Nanobody substitutions against a PPC domain-containing protein from Oscillospiraceae

The starting design was a 115-residue nanobody with no reliably predicted way of sitting on its target, a PPC domain-containing protein from Oscillospiraceae. All structures here, and every gain, loss or lack of change, were estimated by computation rather than measured.

Target sequence: MYYRRNGDIISVRLSIGEDIVTSLLELGEKENIGFAQVNGIGAVSRATVGFYNLEKGEYMPKTFDEPMEIVSLLGNMTRKDGKPYLHLHASFSGEDCNVVGGHLTEAIIGVTAEIFVNIIDGEMNRRVHPVTGINIFEI

Starting nanobody: QVQLQESGGGLVQAGGSLRLSCAASGSISGISIRTWYRQAPGKQREWVATMSASGFTLYASSVEGRFTLSRDNAKNTVYLQMNSLKPEDTAVYYCNLLTFWIDYWGQGTQVTVSS

Predicted structure:
Amino acid sequence: MYYRRNGDIISVRLSIGEDIVTSLLELGEKENIGFAQVNGIGAVSRATVGFYNLEKGEYMPKTFDEPMEIVSLLGNMTRKDGKPYLHLHASFSGEDCNVVGGHLTEAIIGVTAEIFVNIIDGEMNRRVHPVTGINIFEI
Amino acid sequence: QVQLQESGGGLVQAGGSLRLSCAASGSISGISIRTWYRQAPGKQREWVATMSASGFTLYASSVEGRFTLSRDNAKNTVYLQMNSLKPEDTAVYYCNLLTFWIDYWGQGTQVTVSS
Repeated sequence: MYYRRNGDIISVRLSIGEDIVTSLLELGEKENIGFAQVNGIGAVSRATVGFYNLEKGEYMPKTFDEPMEIVSLLGNMTRKDGKPYLHLHASFSGEDCNVVGGHLTEAIIGVTAEIFVNIIDGEMNRRVHPVTGINIFEI
Repeated sequence: QVQLQESGGGLVQAGGSLRLSCAASGSISGISIRTWYRQAPGKQREWVATMSASGFTLYASSVEGRFTLSRDNAKNTVYLQMNSLKPEDTAVYYCNLLTFWIDYWGQGTQVTVSS
């Protein structure tokens, strides 16, 4: 992972074989990021996205093990239990330009990824929603 | 519910080695990330190493080249091999497992490196 900071914006380049999720968690640790917006584009060789079924209390993952364009990567970085907490959604397209997406848990770079991490002043903490168990913003 | 159990801590002389284990039991839905943290007395908890769901590994600069992550998927266990241990590696080592929206923490295992 290569990155540089210009003011409150960190520009990130990921190389073939790197994972978006764990790379951004590493960035959050190394740069002590308390609150940020995340956006990016690129191409993957594999991605895992999912849907949270609230009625079942289950995350329903699906893995796509094929080359795809990263049509969108959106989310935020916050803090939970003194560590970075990453919340990402992404959409991907294959050869037919059909789009798949959801909550992102893994994205292995197939060509490159270009990501901005826009630092927001201060910290945003997460708290557990008492009914759903979901980590929500502590506002 | 997921439970994490760390083991393999102890007292070792400087330059020695230890292997920590982080065993996960219970239902794990979806992809999980395993991370080691450590906390020395009077200090903030610091990140040590992370293993992605696909097995990609990342290390803090203070341990890179000395510490190695590995896993046994059949046992749902991640290992931290710690070589060339230094007195500054003395800490309680904690395992974290992150799933979709939930973190799980172990109780920690003490590592003490004597000079």

Residues are numbered sequentially along each chain, not by an antibody scheme. Each step altered the best design up to that point, called the parent, and was compared with it.

Step 1. Three CDR3 substitutions, threonine 99 to leucine, phenylalanine 100 to tyrosine and tryptophan 101 to arginine, were together predicted to be strongly beneficial. The nanobody now had a defined position. Leu99 lay against the target's Tyr59, and Tyr100 settled among the target's Tyr52, Tyr59, His103 and Ile134, a largely aromatic patch well suited to a ring. Arg101 rested on the target's His87, His103 and Ile134 and hydrogen bonded with its strand residue Asn135, partly backbone to backbone, although it also brought positive charge near the target's Arg126. The gain could not be assigned to any one substitution, and all three were carried forward.

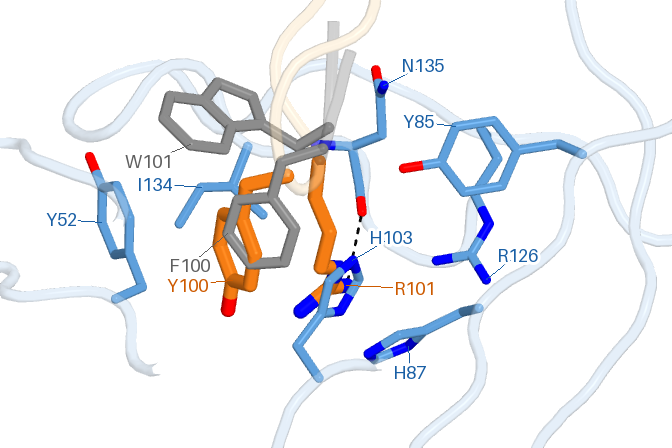
Tryptophan 101 to arginine and phenylalanine 100 to tyrosine near the target's Tyr52, His87, His103 and Asn135, with old side chains in gray, new ones in orange and target residues in blue. The close-ups each come from a single predicted structure, whose polar contacts are dashed; a bond that most other predictions lack is treated as absent in the text.

Step 2. Changing tyrosine 100 to tryptophan in CDR3 made the design rank far lower. Tyr100 had fitted among the target's Tyr52, Tyr59, His103 and Ile134, whereas the variant could not be placed with confidence. Aromatic character alone was evidently not enough, and the fused rings may have been too bulky for the site. The parent was kept.

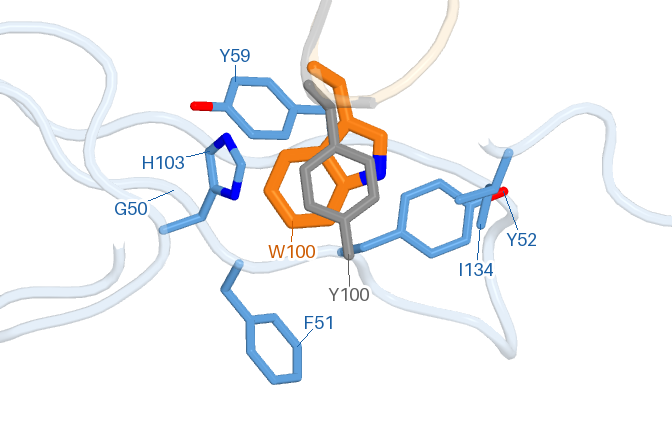
Tyrosine 100 to tryptophan, with the target's Tyr52, Tyr59, His103 and Ile134.

Step 3. Isoleucine 31 to methionine in CDR1, with tyrosine 100 to isoleucine in CDR3, was predicted to be strongly deleterious. In the parent, Ile31 touched the target's Pro61 and Tyr100 occupied the aromatic patch; the variant had no dependable binding position. A short, branched side chain would probably cover that patch less well than a ring, but methionine could have shared the blame. Neither substitution was retained.

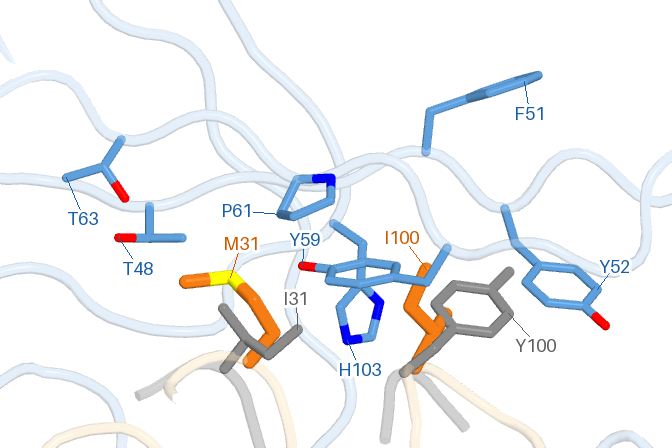
Tyrosine 100 to isoleucine and isoleucine 31 to methionine, with the target's Tyr52, Tyr59, Pro61 and His103.

Step 4. A variant combining alanine 53 to leucine in CDR2 with leucine 98 to isoleucine and tyrosine 100 to histidine in CDR3 ranked far lower. Ala53 had only grazed the target's Thr105, while Leu98 lay against its Tyr85 and Tyr100 against the aromatic patch. The model no longer settled on a pose. Added bulk at 53, altered branching at 98 and a more polar ring at 100 were all possible causes, and the parent stayed.

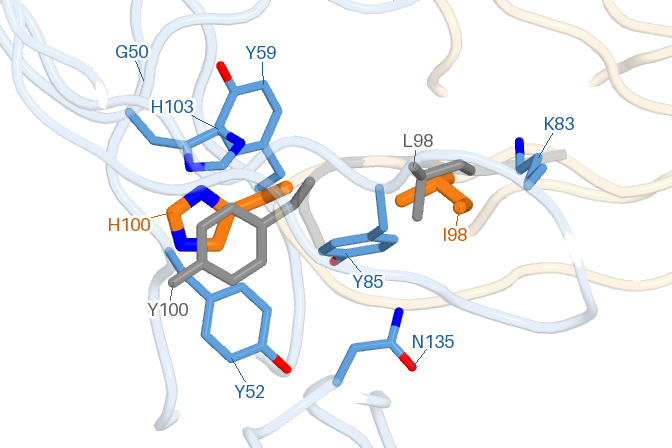
Tyrosine 100 to histidine and leucine 98 to isoleucine, with the target's Tyr52, Tyr59, Tyr85 and His103.

Step 5. On its own, aspartate 103 to isoleucine in CDR3 was predicted to be strongly deleterious. Asp103 had formed a salt bridge with the target's Lys80 and a hydrogen bond with its Asn135. A hydrocarbon side chain can do neither, which plausibly explained why the variant's placement became uncertain. Aspartate was kept.

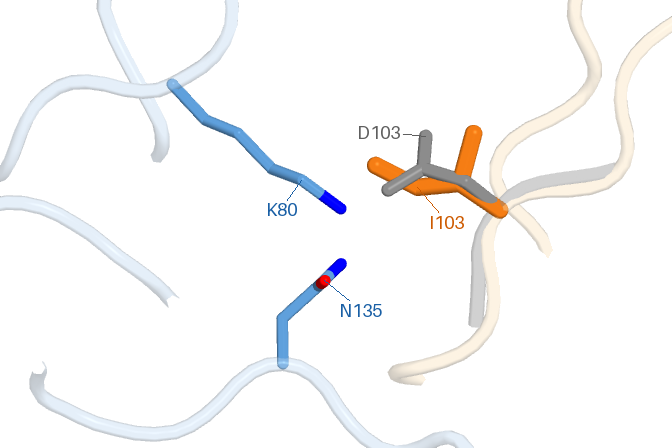
Aspartate 103 to isoleucine, overlaid on the parent's pose, with the target's Lys80 and Asn135.

Step 6. With serine 52 to threonine in CDR2, the design ranked higher. Ser52 had hydrogen bonded to Thr22 on a target helix. Threonine preserved that bond and also made close contact with the same residue, presumably through its extra methyl group. Nearby, the binder's Ser54 switched its hydrogen bond from the target's Glu106 to Asp19. The gain probably came from filling a little more space without giving up the hydroxyl, and this variant became the parent.

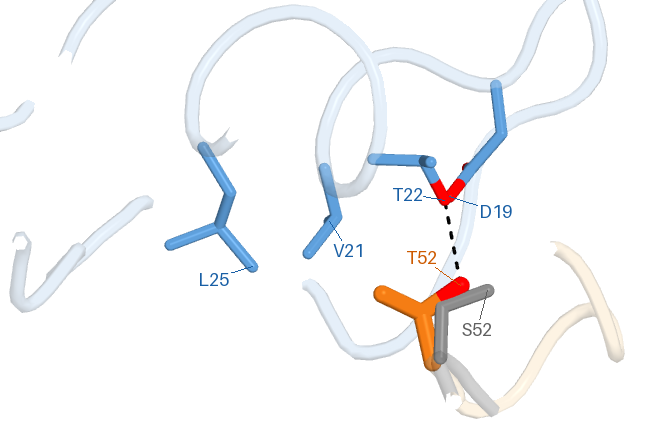
Serine 52 to threonine, with the target's Asp19, Val21, Thr22 and Leu25.

Step 7. Isoleucine 31 to proline in CDR1, together with tyrosine 100 to histidine and aspartate 103 to arginine in CDR3, ranked far lower. The original residues had met the target's Pro61, aromatic patch and Lys80, respectively, and no trustworthy pose remained without them. Arginine would be expected to repel that lysine, and proline could have reshaped CDR1, but the effects could not be separated. All three were discarded.

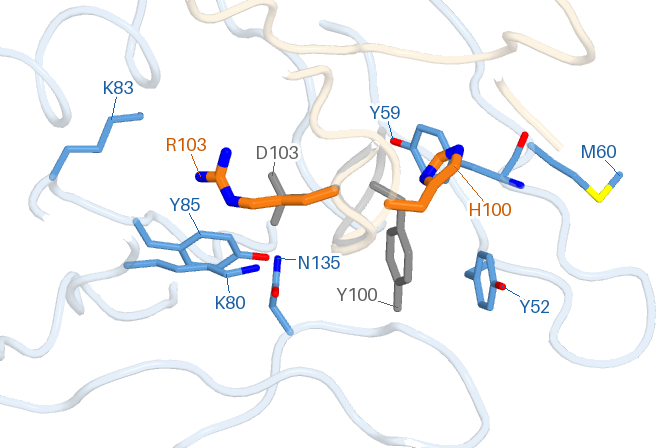
Aspartate 103 to arginine and tyrosine 100 to histidine, overlaid on the parent's pose, with the target's Tyr52, Tyr59, Lys80 and Asn135.

Step 8. Two CDR2 substitutions, threonine 50 to aspartate and leucine 58 to tryptophan, were jointly predicted to be strongly deleterious. Thr50 had scarcely reached the target's Lys83, and Asp50 formed a salt bridge with it. Leu58 had lain along the target helix at Thr22, Leu25 and Glu26, and Trp58 kept only the latter two. The binder's Ser54 gained a hydrogen bond to the target's Thr22, but its Tyr37, Trp47 and Phe56 lost contact with the target's Lys83, Glu29 and Asp19, respectively. Either the bulky ring or the new charge may have unsettled this side of the interface. The salt bridge did not make up for it, and the parent was kept.

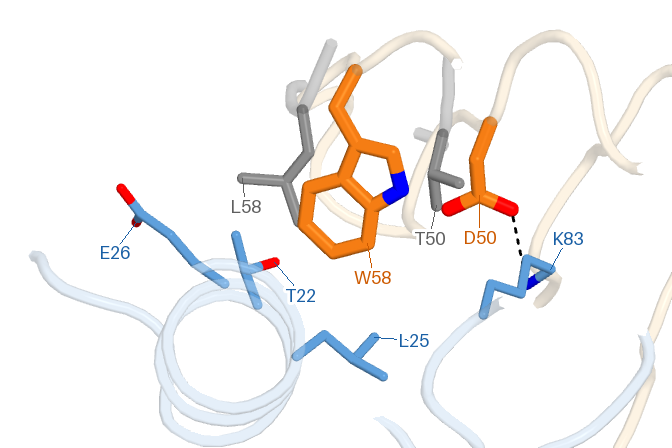
Leucine 58 to tryptophan and threonine 50 to aspartate, with the target's Thr22, Leu25, Glu26 and Lys83.

Step 9. Tyrosine 100 to histidine, this time alone, left the design ranking far lower. Tyrosine's fit among the target's Tyr52, Tyr59, His103 and Ile134 gave way to an unresolved pose, probably because histidine was too small and polar for the patch. This substitution could therefore have accounted for steps 4 and 7 by itself, leaving its companions there unjudged. Tyrosine remained.

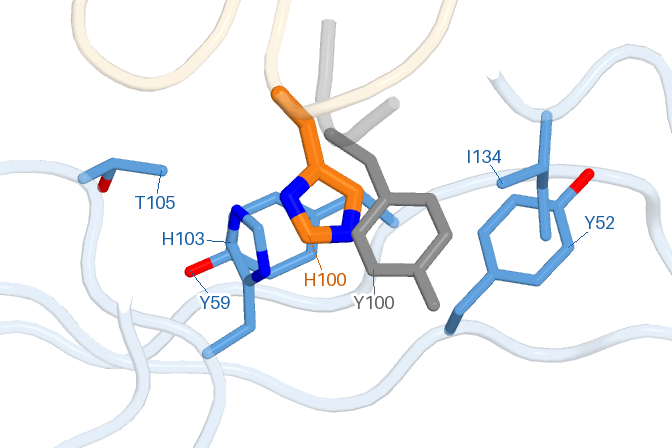
Tyrosine 100 to histidine, with the target's Tyr52, Tyr59, His103 and Ile134.

Step 10. Pairing isoleucine 33 to glutamine in CDR1 with phenylalanine 56 to glycine in CDR2 was predicted to be beneficial. Ile33 had merely brushed the target's Val21 and Leu25, whereas Gln33 hydrogen bonded to its Lys83. Phe56 had rested on the target's Asp19 and Thr22, and glycine kept only a faint contact with Thr22. The binder's Ser54 gained a hydrogen bond to that threonine, while its Leu58 lost touch with it, and Ser29 replaced Ile31 against the target's Pro61. The new polar contacts may have helped, as may removing a hydrophobic ring from a polar surface. Both substitutions passed into the parent.

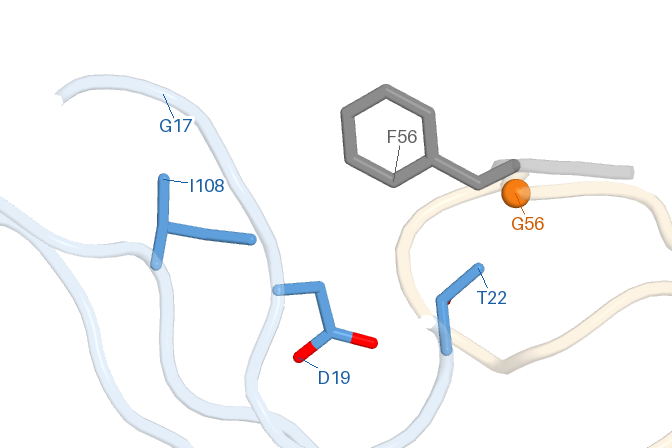
Phenylalanine 56 to glycine, with the target's Gly17, Asp19, Thr22 and Ile108.

Step 11. Alanine 53 to glutamate and glycine 56 to lysine in CDR2, with arginine 101 to glutamine in CDR3, were predicted to be neutral overall. Like alanine, Glu53 reached the target's Thr105, now with a hydrogen bond, and it also touched Thr48 and the like-charged Glu106. Lys56 lay against the target's Asp19 and Thr22 and bonded to the backbone of its Gly17, while the binder's Ser54 lost its bond to Asp19. Gln101 removed the positive charge near the target's Arg126 and hydrogen bonded to His87, but gave up Ile134 and the side-chain bond to Asn135. Its backbone bonds to Asn135 survived. Gains and losses may have cancelled, and the parent was unchanged.

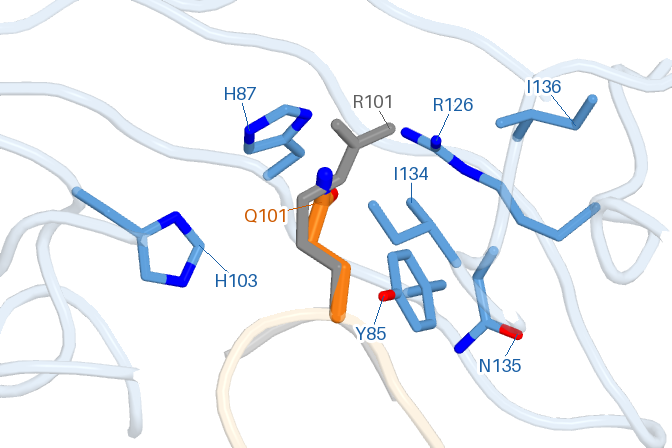
Arginine 101 to glutamine, with the target's His87, His103, Arg126 and Asn135.

Step 12. The design ranked about the same after glutamine 33 to isoleucine in CDR1 and arginine 101 to glutamate in CDR3. Restoring Ile33 traded the hydrogen bond with the target's Lys83 for light contact with its Val21 and Leu25. Glu101 lost arginine's contact with the target's Ile134 and side-chain bond to Asn135, but hydrogen bonded to its Tyr85 and His103. The binder's Asp103 also came close to the target's like-charged Asp81. The backbone bonds from 101 to Asn135 persisted even with the charge reversed, suggesting that the main chain mattered more here than the side chain. Neither substitution was adopted.

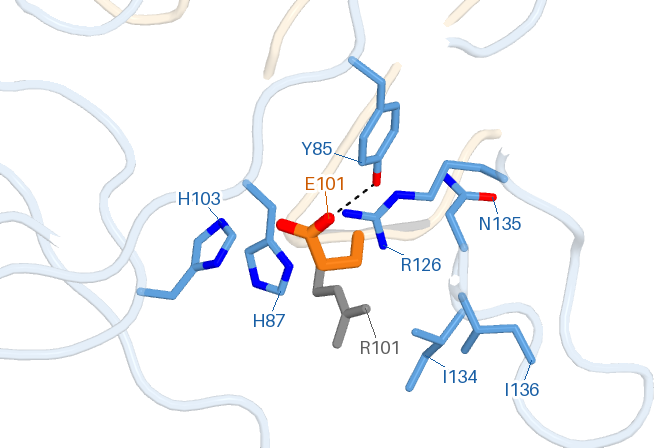
Arginine 101 to glutamate, with the target's Tyr85, His87, His103 and Asn135.

Step 13. Aspartate 103 to lysine in CDR3 was predicted to be strongly deleterious. It removed the carboxylate that had engaged the target's Lys80 and Asn135, and the nanobody could no longer be positioned reliably. Repulsion between the lysines may have contributed, but since uncharged isoleucine had fared similarly, loss of the aspartate was the simpler explanation. The parent stood.

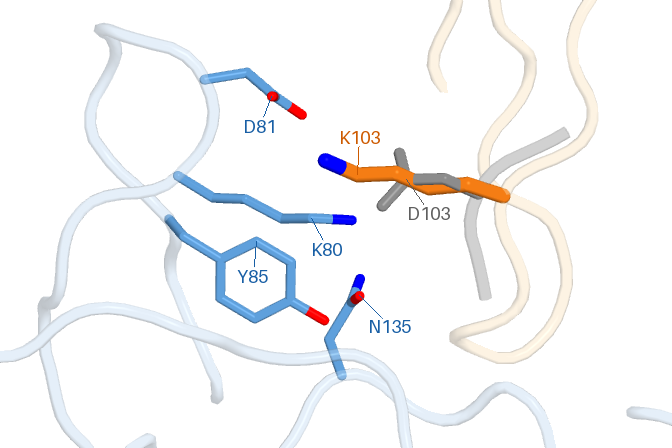
Aspartate 103 to lysine, overlaid on the parent's pose, with the target's Lys80, Asp81, Tyr85 and Asn135.

Step 14. Reverting tyrosine 100 to phenylalanine in CDR3 was predicted to be neutral. Phenylalanine met the same target residues, Tyr52, Tyr59, His103 and Ile134, so the six-membered ring appeared to matter and the hydroxyl did not. This also suggested that the gain in step 1 owed more to position 99, position 101 or both. Tyrosine was left in place.

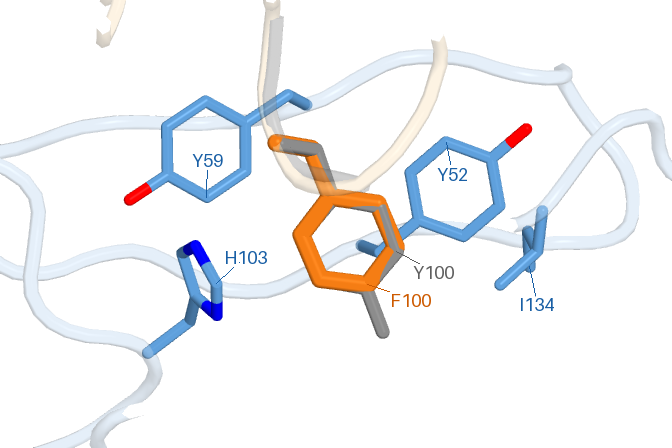
Tyrosine 100 to phenylalanine, with the target's Tyr52, Tyr59, His103 and Ile134.

Step 15. Made alone, tyrosine 100 to isoleucine ranked lower. Isoleucine still touched the target's Tyr59 and His103 but missed Tyr52 and Ile134. Its neighbors loosened too: Leu99 left the target's Tyr59, and Arg101 lost its bond to the backbone carbonyl of Asn135 through its side chain. A hydrophobic residue could apparently hold the pose in this parent, but a flat ring seemed necessary to span the patch and support the loop. The substitution was dropped.

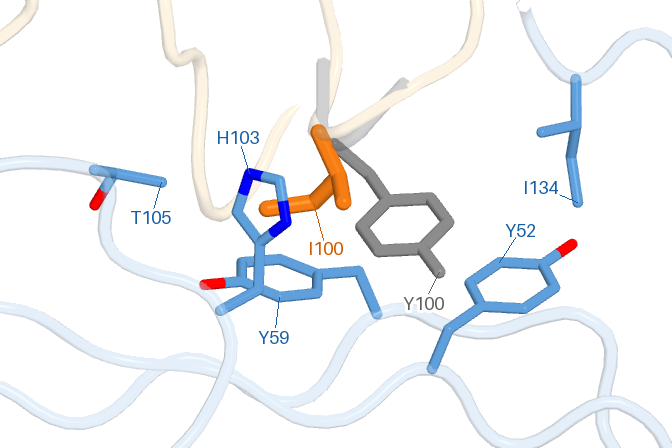
Tyrosine 100 to isoleucine, with the target's Tyr52, Tyr59, His103 and Ile134.

Step 16. Serine 27 to alanine in CDR1, with threonine 50 to isoleucine in CDR2, left the ranking essentially unchanged. Position 27 made no stable contact with the target in either form. Where Thr50 had only skimmed the target's Lys83, Ile50 lay against both Lys83 and Pro84. In the framework, Trp47 gained contact with the target's Pro84 and a hydrogen bond to its Gly82 backbone, while Tyr37 lost contact with its Asp81. The added contacts brought no net predicted benefit, and the parent was kept.

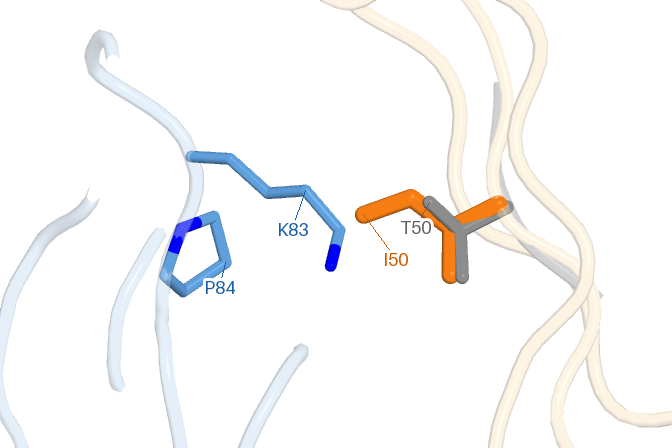
Threonine 50 to isoleucine, with the target's Lys83 and Pro84.

The best design overall came from step 10. It carried Gln33, Thr52, Gly56, Leu99, Tyr100 and Arg101, ranked far higher than the start and had a confidently predicted interface.

Final nanobody: QVQLQESGGGLVQAGGSLRLSCAASGSISGISQRTWYRQAPGKQREWVATMTASGGTLYASSVEGRFTLSRDNAKNTVYLQMNSLKPEDTAVYYCNLLLYRIDYWGQGTQVTVSS

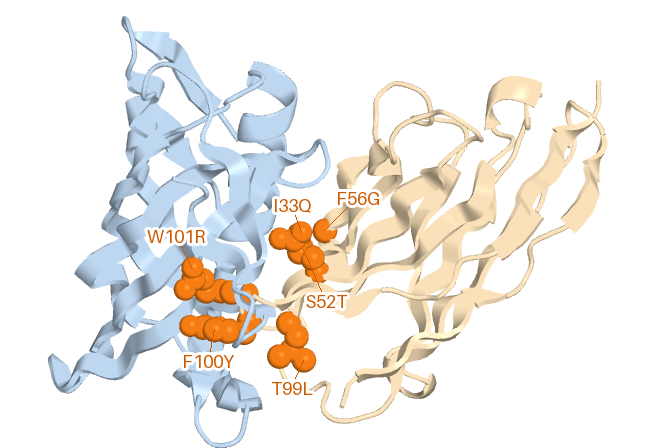
The whole final complex, with the target in pale blue, the binder in pale orange and the side chains that differ from the start as orange spheres.

The predictions favored an interface anchored by CDR3. Binder position 100 needed tyrosine or phenylalanine against the target's Tyr52, Tyr59, His103 and Ile134, and position 103 needed its aspartate for the target's Lys80 and Asn135. Position 101 supplied backbone hydrogen bonds to Asn135 and accepted arginine, glutamine or glutamate, though each was tested alongside other substitutions. Around these, the binder's Leu98, Leu99 and Ile102 offered hydrophobic surfaces to the target's Tyr85, Tyr59 and Tyr52, respectively.

On the target helix, the predictions favored a small hydroxyl-bearing residue at binder position 52, threonine over serine, with Ser54 bonding to the target's Asp19 and Thr22 and Leu58 against its Leu25 and Glu26. Gln33 and Gly56 were supported only as a pair, and the framework's Tyr37, Trp47 and Trp105 completed the interface around the target's Glu29, Asp81 and Lys83. The predictions argued against tryptophan, histidine or isoleucine at binder position 100, a hydrophobic or positive residue at 103, and the combination of Asp50 with Trp58.